A protein surface that mixes exposed hydrophobic side chains with acids, amides and backbone groups poses a double problem: a binder has to cover the greasy parts while compensating any polar group that it cuts off from water. The site considered here, on a DUF2325 domain-containing protein from Peptostreptococcaceae, is such a surface, and the binder is a helical miniprotein of 85 residues.

The target sequence is: MSIVIYGGHDRMERIYIDEAKKIGLKAKVYTYGRNDMTKSIGKSDMVLIFTDTISHKIASTISKEAKKKNIPVIVCHNSSKTSFKNTIKEFVS

The starting binder is: SAYGNTPANARAAFAIQLVSNRLKDPNISLADLKSIYAFAGTSLRALEADPRGDPQKIRQLRRFEAELKRLVAEKKRELGVPPNA

Predicted complex (target, then binder):
């Protein structure tokens, strides 16, 4: 299964990928907004948004695109390793 | 409504979306079927334990869990995998 992650810190990207892999998720991470960032949503099984590190405007754009495509969204308020790990375990494990 | 915004209801809504979308894939792997089967079961048990658990979501998850159990068993037979694997 695949997850697309929006937000977090650049130096945390490997940590997010490794934690997702431990529970069988292939992760793609966008730590900042890009012109084509929503293209991956329709091919993914789920989306996670770090609301502490991404703008409300970008988060709204991602949420609207995911809703249009019926892709489930996880909102994670804190982009720390512990918060990410606990959040994906709650929703996916 | 009596069925509020609880973590178990949110998890169940997420699970229903995920399972529904994954079951549209006719080529879904055994590993992915087992993952969403386990996930549907844990989401259902959490929702059943919630006094504010949405009965419509409970019914939908019960249907998905039963269907996924059958699909996992069928995929195992197709691939020659033992039923306890």
């Amino acid at each position: 299964m695949s997850i697309v992650i929006y937000g977090g810190h650049d130096r945390m990207e490997r940590i997010y990928i490794d934690e997702a892999k431990k529970i069988g998720l292939k992760a793609k991470v966008y730590t900042y907004g890009r012109n084509d960032m929503t293209k991956s949503i329709g091919k993914s099984d789920m989306v996670l948004i770090f609301t502490d590190t991404i703008s409300h405007k970008i988060a709204s754009t991602i949420s609207k695109e995911a809703k249009k495509k019926n892709i489930p969204v996880i909102v994670c308020h804190n982009s720390s390793k512990t918060s990410f790990k606990n959040t994906i375990k709650e929703f996916v494990s | 409504s009596a069925y509020g915004n609880t973590p178990a209801n949110a998890r169940a809504a997420f699970a229903i979306q995920l399972v529904s979308n994954r079951l549209k894939d006719p080529n879904i792997s055994l590993a992915d079927l087992k993952s969403i089967y386990a996930f549907a079961g844990t989401s259902l048990r959490a929702l059943e334990a919630d006094p504010r658990g949405d009965p419509q979501k409970i019914r939908q998850l019960r249907r998905f869990e039963a269907e996924l159990k059958r699909l996992v068993a069928e995929k195992k037979r197709e691939l020659g995998v033992p039923p306890n694997a």

At the start, helix 1 of the binder lays Phe14 and Leu18 against a largely nonpolar patch, while its Arg11, Gln17, Asn21 and Arg22 meet polar groups nearby. Helix 2 contributes Phe39. Each step makes a swap in the incumbent, the best binder so far, and is judged against it. However plausible they look, all the structures and binding effects described here are computed predictions, not measurements.

The first step, p.Asp32Leu, ranks far lower than the starting design. Binder Asp32, in helix 2, only grazes target Met1, yet with leucine there the binder has no reliably predicted placement. So slight a contact does not explain so large a loss.

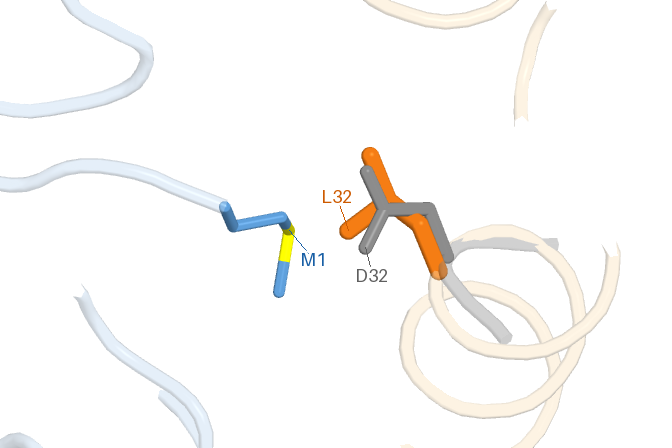
The p.Asp32Leu variant is laid onto the earlier pose, with the old side chain in gray, the new one in orange and target Met1 in blue. Here and below, any dashes link polar atoms that lie close in one sampled model; the text follows the consensus of the predictions, so the two can differ.

At the same position, p.Asp32Ile also scores far below the start. The light touch on target Met1 again gives way to an uncertain pose. Two differently shaped hydrophobic residues fare alike, which suggests that the charge or polarity of aspartate matters here.

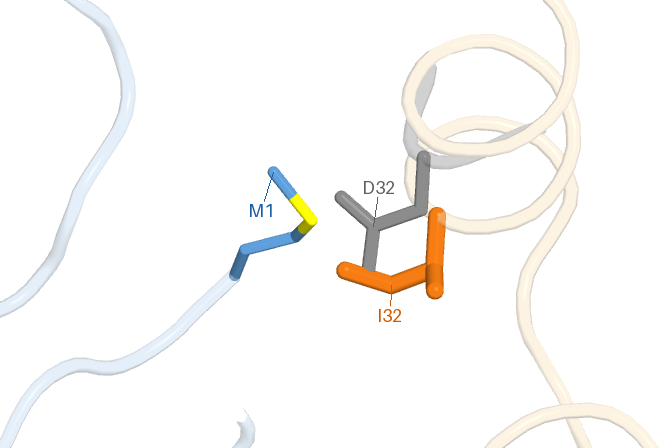
The p.Asp32Ile swap is shown beside target Met1.

In helix 1, p.Phe14Tyr is expected to reduce affinity. Binder Phe14 nestles among target Met46, Pro72, Val73, Ile74 and Phe91, whereas the tyrosine variant cannot be placed with confidence. Tyrosine adds only a hydroxyl, which probably finds too little room or no hydrogen-bond partner in this nonpolar pocket.

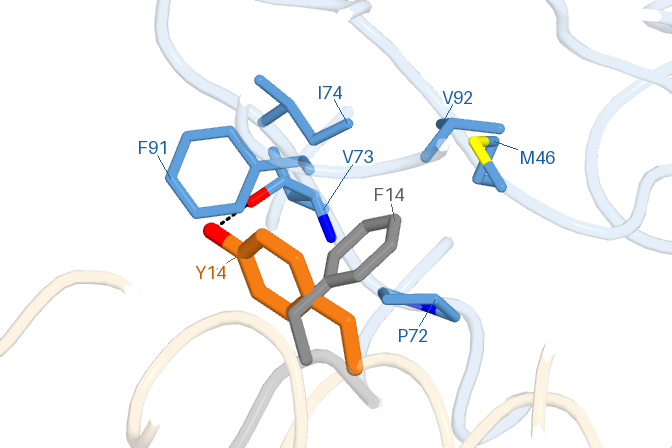
The p.Phe14Tyr swap is shown among target Met46, Pro72, Val73, Ile74, Phe91 and Val92.

With p.Leu18Tyr, one turn along the helix, predicted affinity falls sharply. Binder Leu18 rests against target Met1, Asp45 and Met46, and no dependable pose emerges with tyrosine. A long, rigid ring may simply be too much for a space that accommodates leucine.

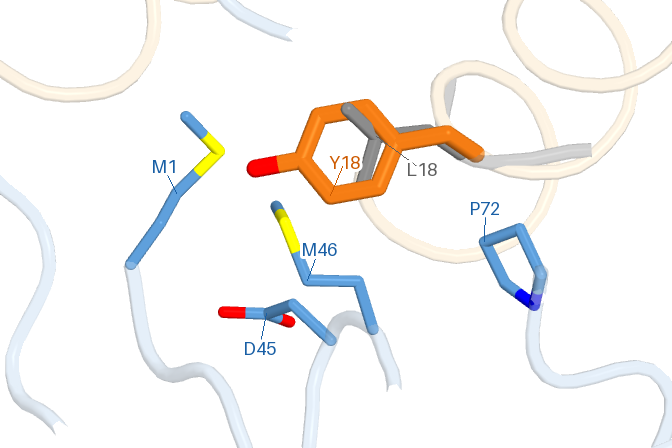
The p.Leu18Tyr variant is laid onto the earlier pose near target Met1, Asp45, Met46 and Pro72.

The swap p.Asn21Glu brings a large predicted loss. Binder Asn21, in helix 1, hydrogen-bonds to both the backbone and the side chain of Asn70 in a target loop, while the glutamate variant has no clear binding mode. An amide can both donate and accept hydrogen bonds, but a carboxylate can only accept, so the longer, charged replacement is unlikely to reproduce that pairing.

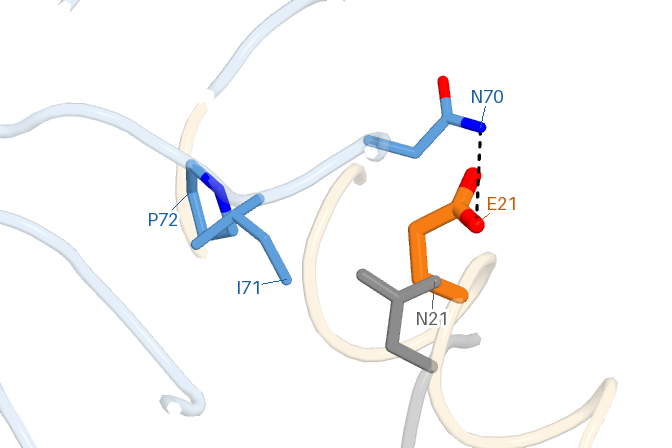
The p.Asn21Glu swap appears with target Asn70, Ile71 and Pro72.

In helix 2, p.Ser43Gln ranks far higher than the start and becomes the incumbent. Binder Ser43 has no stable contact with the target, whereas glutamine reaches the backbone of target Glu90 and hydrogen-bonds to it. Binder Arg11 gives up its own bond to that backbone and settles against target Phe91, and binder Leu18 picks up target Pro72. The benefit could come from this rearrangement as much as from the new bond.

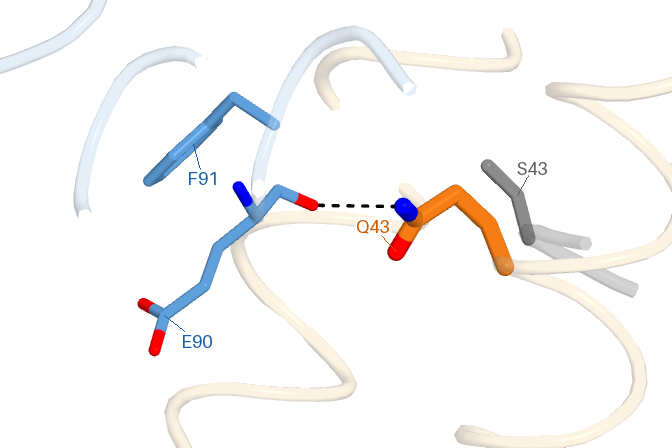
The p.Ser43Gln swap appears with target Glu90 and Phe91.

Next, p.Arg11Asn scores far below the new incumbent. Binder Arg11, in helix 1, lies along target Glu90 and Phe91, and with asparagine the docking becomes uncertain. Arginine offers a long hydrocarbon stem as well as a charge, and asparagine is probably too short to cover the same surface.

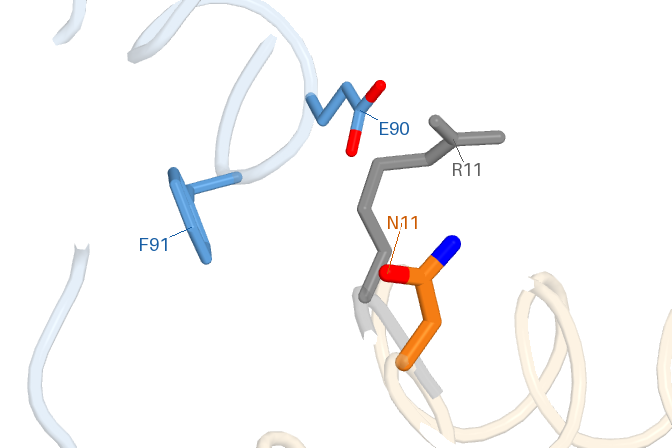
The p.Arg11Asn swap is drawn next to target Glu90 and Phe91.

The step p.Ser35Leu is expected to enhance affinity, and it is carried forward alongside Gln43. Binder Ser35, in helix 2, makes no lasting contact, but leucine leans against target Met1. Covering a flexible, nonpolar methionine with another hydrophobic side chain is a likely source of the gain.

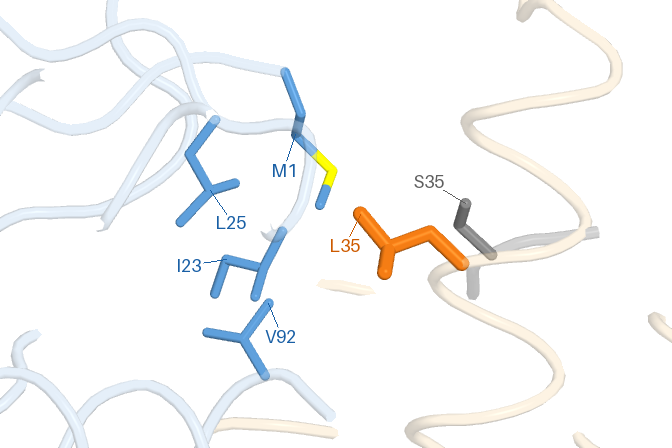
The p.Ser35Leu swap is shown with target Met1, Ile23, Leu25 and Val92.

Back in helix 1, p.Phe14Leu leaves predicted affinity about unchanged, so the binder keeps Phe14. Leucine retains the contacts with target Pro72, Val73, Ile74 and Phe91 but no longer reaches target Met46. The pocket apparently accepts a smaller hydrocarbon and does not insist on an aromatic ring.

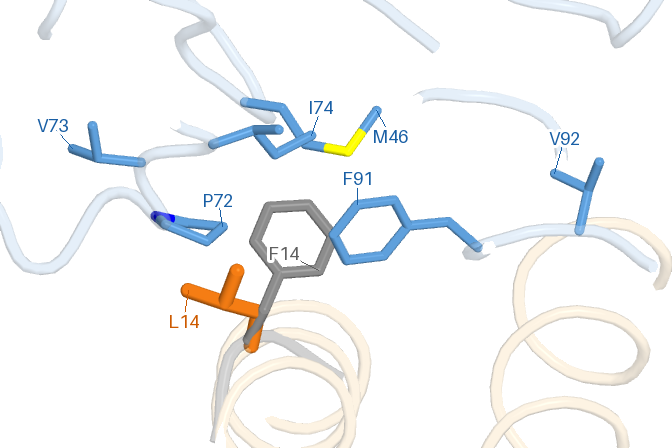
The p.Phe14Leu swap is drawn amid target Met46, Pro72, Val73, Ile74, Phe91 and Val92.

With p.Gln43Gly, predicted affinity rises, and the incumbent now carries Leu35 and Gly43. The glutamine's hydrogen bond to the backbone of target Glu90 disappears, and glycine makes no steady contact of its own. Elsewhere, however, binder Arg11 forms a salt bridge with target Glu90, binder Leu35 reaches target Leu25, and binder Phe39 reaches target Met46. Glycine usually costs a helix some stability, but here it may let its neighbors fit more closely. On that reading, glutamine offers a bond and glycine offers room, while the original serine offers neither.

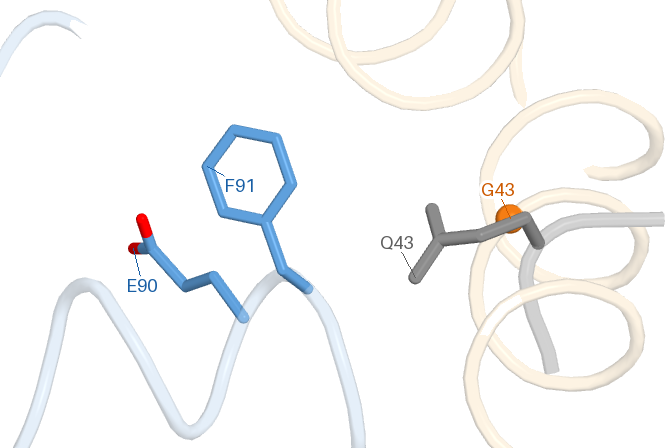
The p.Gln43Gly swap is shown near target Glu90 and Phe91.

The swap p.Gln17Asn ranks about level with the incumbent and is not retained. Binder Gln17, in helix 1, touches target Pro72 and hydrogen-bonds to the side chain and backbone of target Asn70. The shorter amide keeps all but the backbone bond, while binder Arg11 gains a bond to the backbone of target Glu90. Either amide seems adequate beside this loop.

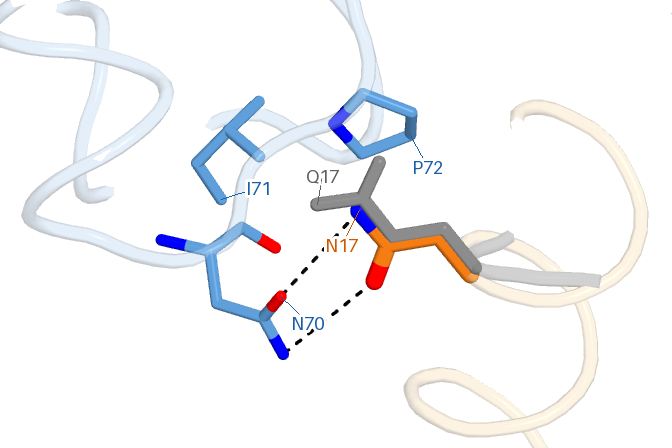
The p.Gln17Asn swap is drawn beside target Asn70, Ile71 and Pro72.

For p.Phe14Glu, the result is a large predicted loss. The packing of binder Phe14 in the pocket around target Ile74 and Phe91 is gone, glutamate finds no stable partner, and the binder adopts a different pose. Burying a carboxylate among nonpolar groups is costly, which plausibly drives the move.

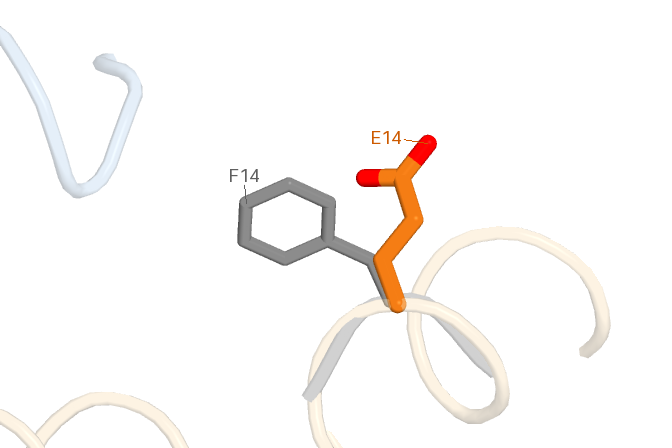
The p.Phe14Glu swap is shown with the old binder laid onto the new pose, where no target residue is near enough to draw.

In helix 2, p.Ala38Ile scores about the same as the incumbent, which stays in place. Binder Ala38 just brushes target Phe91 and Val92, and isoleucine makes fuller contact with that valine. In exchange, binder Leu35 loses target Leu25, binder Phe39 loses target Met46, and binder Thr42 loses a hydrogen bond to the backbone of target Ser93. The local gain and the neighboring losses appear to cancel.

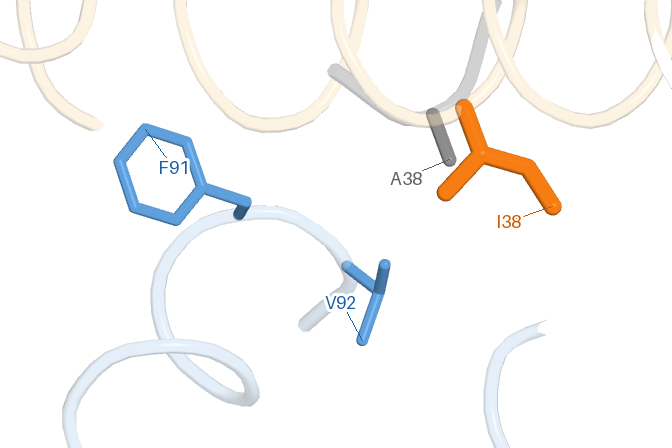
The p.Ala38Ile swap appears with target Phe91 and Val92.

At the same site, p.Ala38Tyr ranks lower than the incumbent. Where alanine skims target Phe91 and Val92, tyrosine lies against target Lys89. Packing is lost between binder Arg11 and target Glu90, binder Phe14 and target Phe91, and binder Leu35 and target Gly24. The large ring seems to win its contact by disturbing more useful ones.

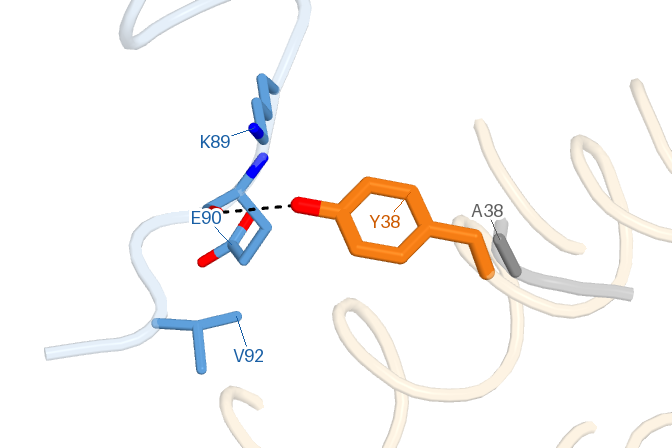
The p.Ala38Tyr swap appears with target Lys89, Glu90 and Val92.

The step p.Phe14Asp is expected to reduce affinity greatly. Once binder Phe14 no longer fills its hydrophobic pocket, the complex has no convincing arrangement. The variants at this position suggest a consistent order: another hydrocarbon is tolerated, an added hydroxyl is penalized, and a negative charge is penalized much more.

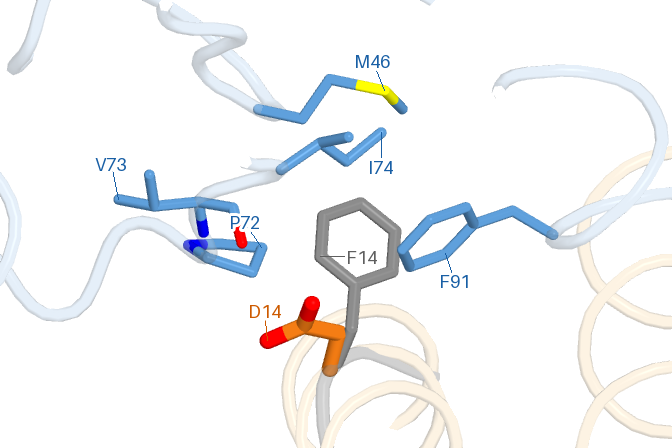
The p.Phe14Asp variant is laid onto the earlier pose among target Met46, Pro72, Val73, Ile74 and Phe91.

With p.Arg11Gln, predicted affinity holds roughly steady, and the incumbent keeps its arginine. Glutamine trades the salt bridge to target Glu90 for a hydrogen bond to that residue's backbone and still lies against target Phe91, while binder Ala38 gains packing with target Val92. Set beside the asparagine result, though that comes from an earlier incumbent, this suggests that reach matters more than charge here.

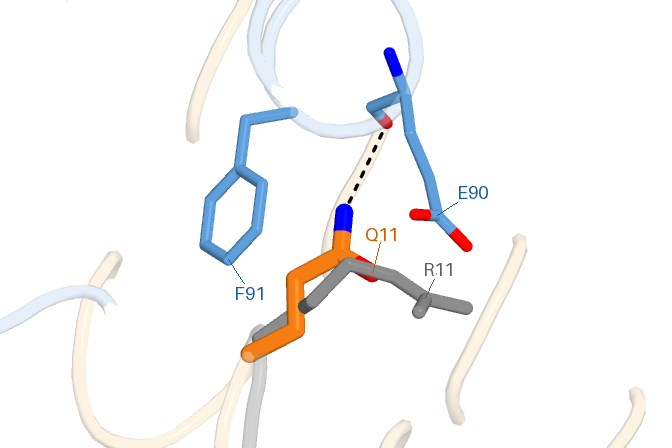
The p.Arg11Gln swap is shown beside target Glu90 and Phe91.

The swap p.Phe39Leu scores below the incumbent. From helix 2, binder Phe39 spans target Met1, Met46, Phe91 and Val92, of which leucine keeps only the valine. Binder Leu35 also loses target Gly24 and Leu25, and binder Thr42 loses target Phe91. The substitution that is tolerated at binder position 14 is thus unfavorable here, probably because this broad patch needs the whole ring to cover it.

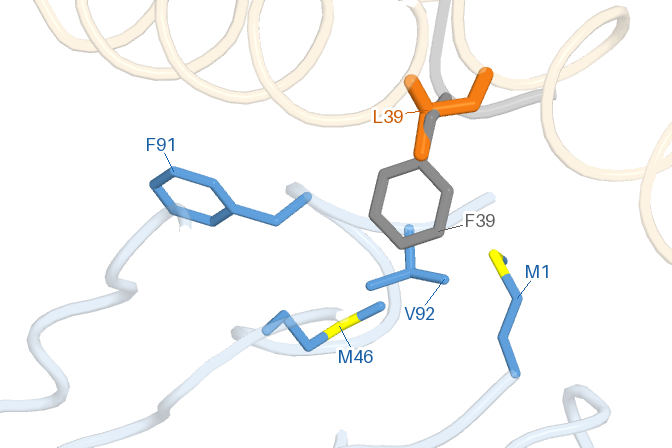
The p.Phe39Leu swap is drawn with target Met1, Met46, Phe91 and Val92.

After p.Arg22Asn, predicted affinity falls steeply. Binder Arg22, in helix 1, contacts target Met1 and forms a salt bridge with target Asp45, whereas asparagine holds on to neither. The pose shifts, separating binder Leu35 from target Gly24 and binder Phe39 from target Met1, and breaking the bond from binder Thr42 to target Ser93. Arginine may help hold the interface in register, though this swap cannot distinguish its charge from its length.

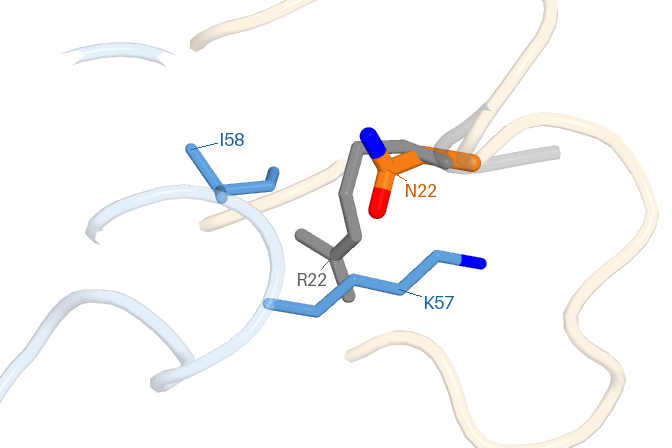
The p.Arg22Asn swap is shown with the old binder laid onto the new pose, near target Lys57 and Ile58.

The step p.Gln17Trp gives a predicted loss. Tryptophan spreads over target Asn70, Ile71 and Pro72 and still hydrogen-bonds to that asparagine, but lacks glutamine's bond to its backbone. Binder Ala38 gains target Val92 and binder Thr42 gains target Glu90, while binder Phe39 loses target Val92. The added packing apparently fails to repay what is displaced.

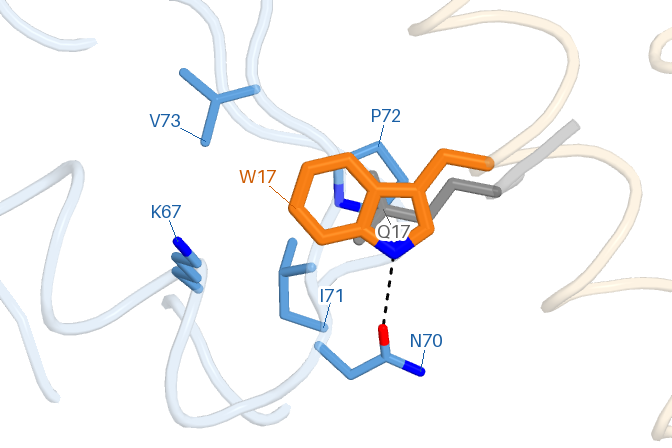
The p.Gln17Trp swap is drawn with target Lys67, Asn70, Ile71, Pro72 and Val73.

The best design overall is p.Ser35Leu+p.Ser43Gly relative to the start. It ranks far higher than the starting binder, and its interface is predicted with confidence.

Its sequence is: SAYGNTPANARAAFAIQLVSNRLKDPNISLADLKLIYAFAGTGLRALEADPRGDPQKIRQLRRFEAELKRLVAEKKRELGVPPNA

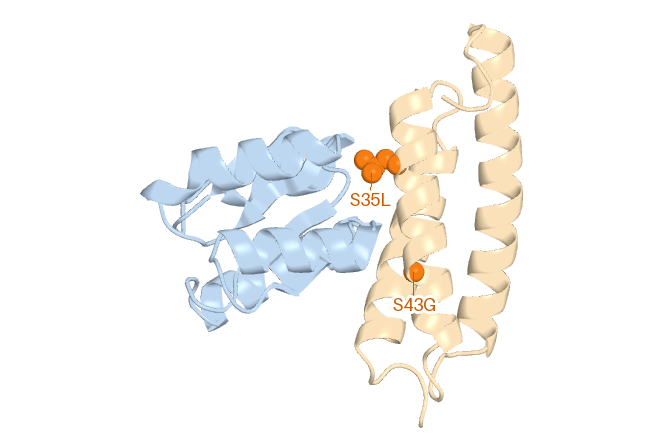
The whole final complex is shown with the target in pale blue, the binder in pale orange and the side chains that differ from the start as orange spheres.

The predictions favor a binder that covers this target's hydrophobic center from both helices. Binder position 14 needs a nonpolar side chain, phenylalanine or leucine, for the pocket around target Ile74 and Phe91. Leucine suits binder positions 18 and 35, both against target Met1, and binder position 39 does better with phenylalanine than with leucine. Glycine is the preferred residue of those tried at binder position 43, perhaps because it lets these neighbors settle.

Around that center, the predictions favor polar groups with suitable reach: arginine at binder position 22 for target Asp45, asparagine at 21 and either amide at 17 for target Asn70, and arginine or glutamine at 11 for target Glu90 and Phe91. Binder Asp32 is worth keeping too, and in the final model it hydrogen-bonds to the backbone of target Met1, as binder Thr42 does to that of target Ser93. The choices to avoid in the binder are acids at 14 or 21, tyrosine at 14 or 18, branched hydrophobic residues at 32, a short asparagine in place of either interface arginine, and bulky rings at 17 or 38 that add contacts of their own at the expense of others.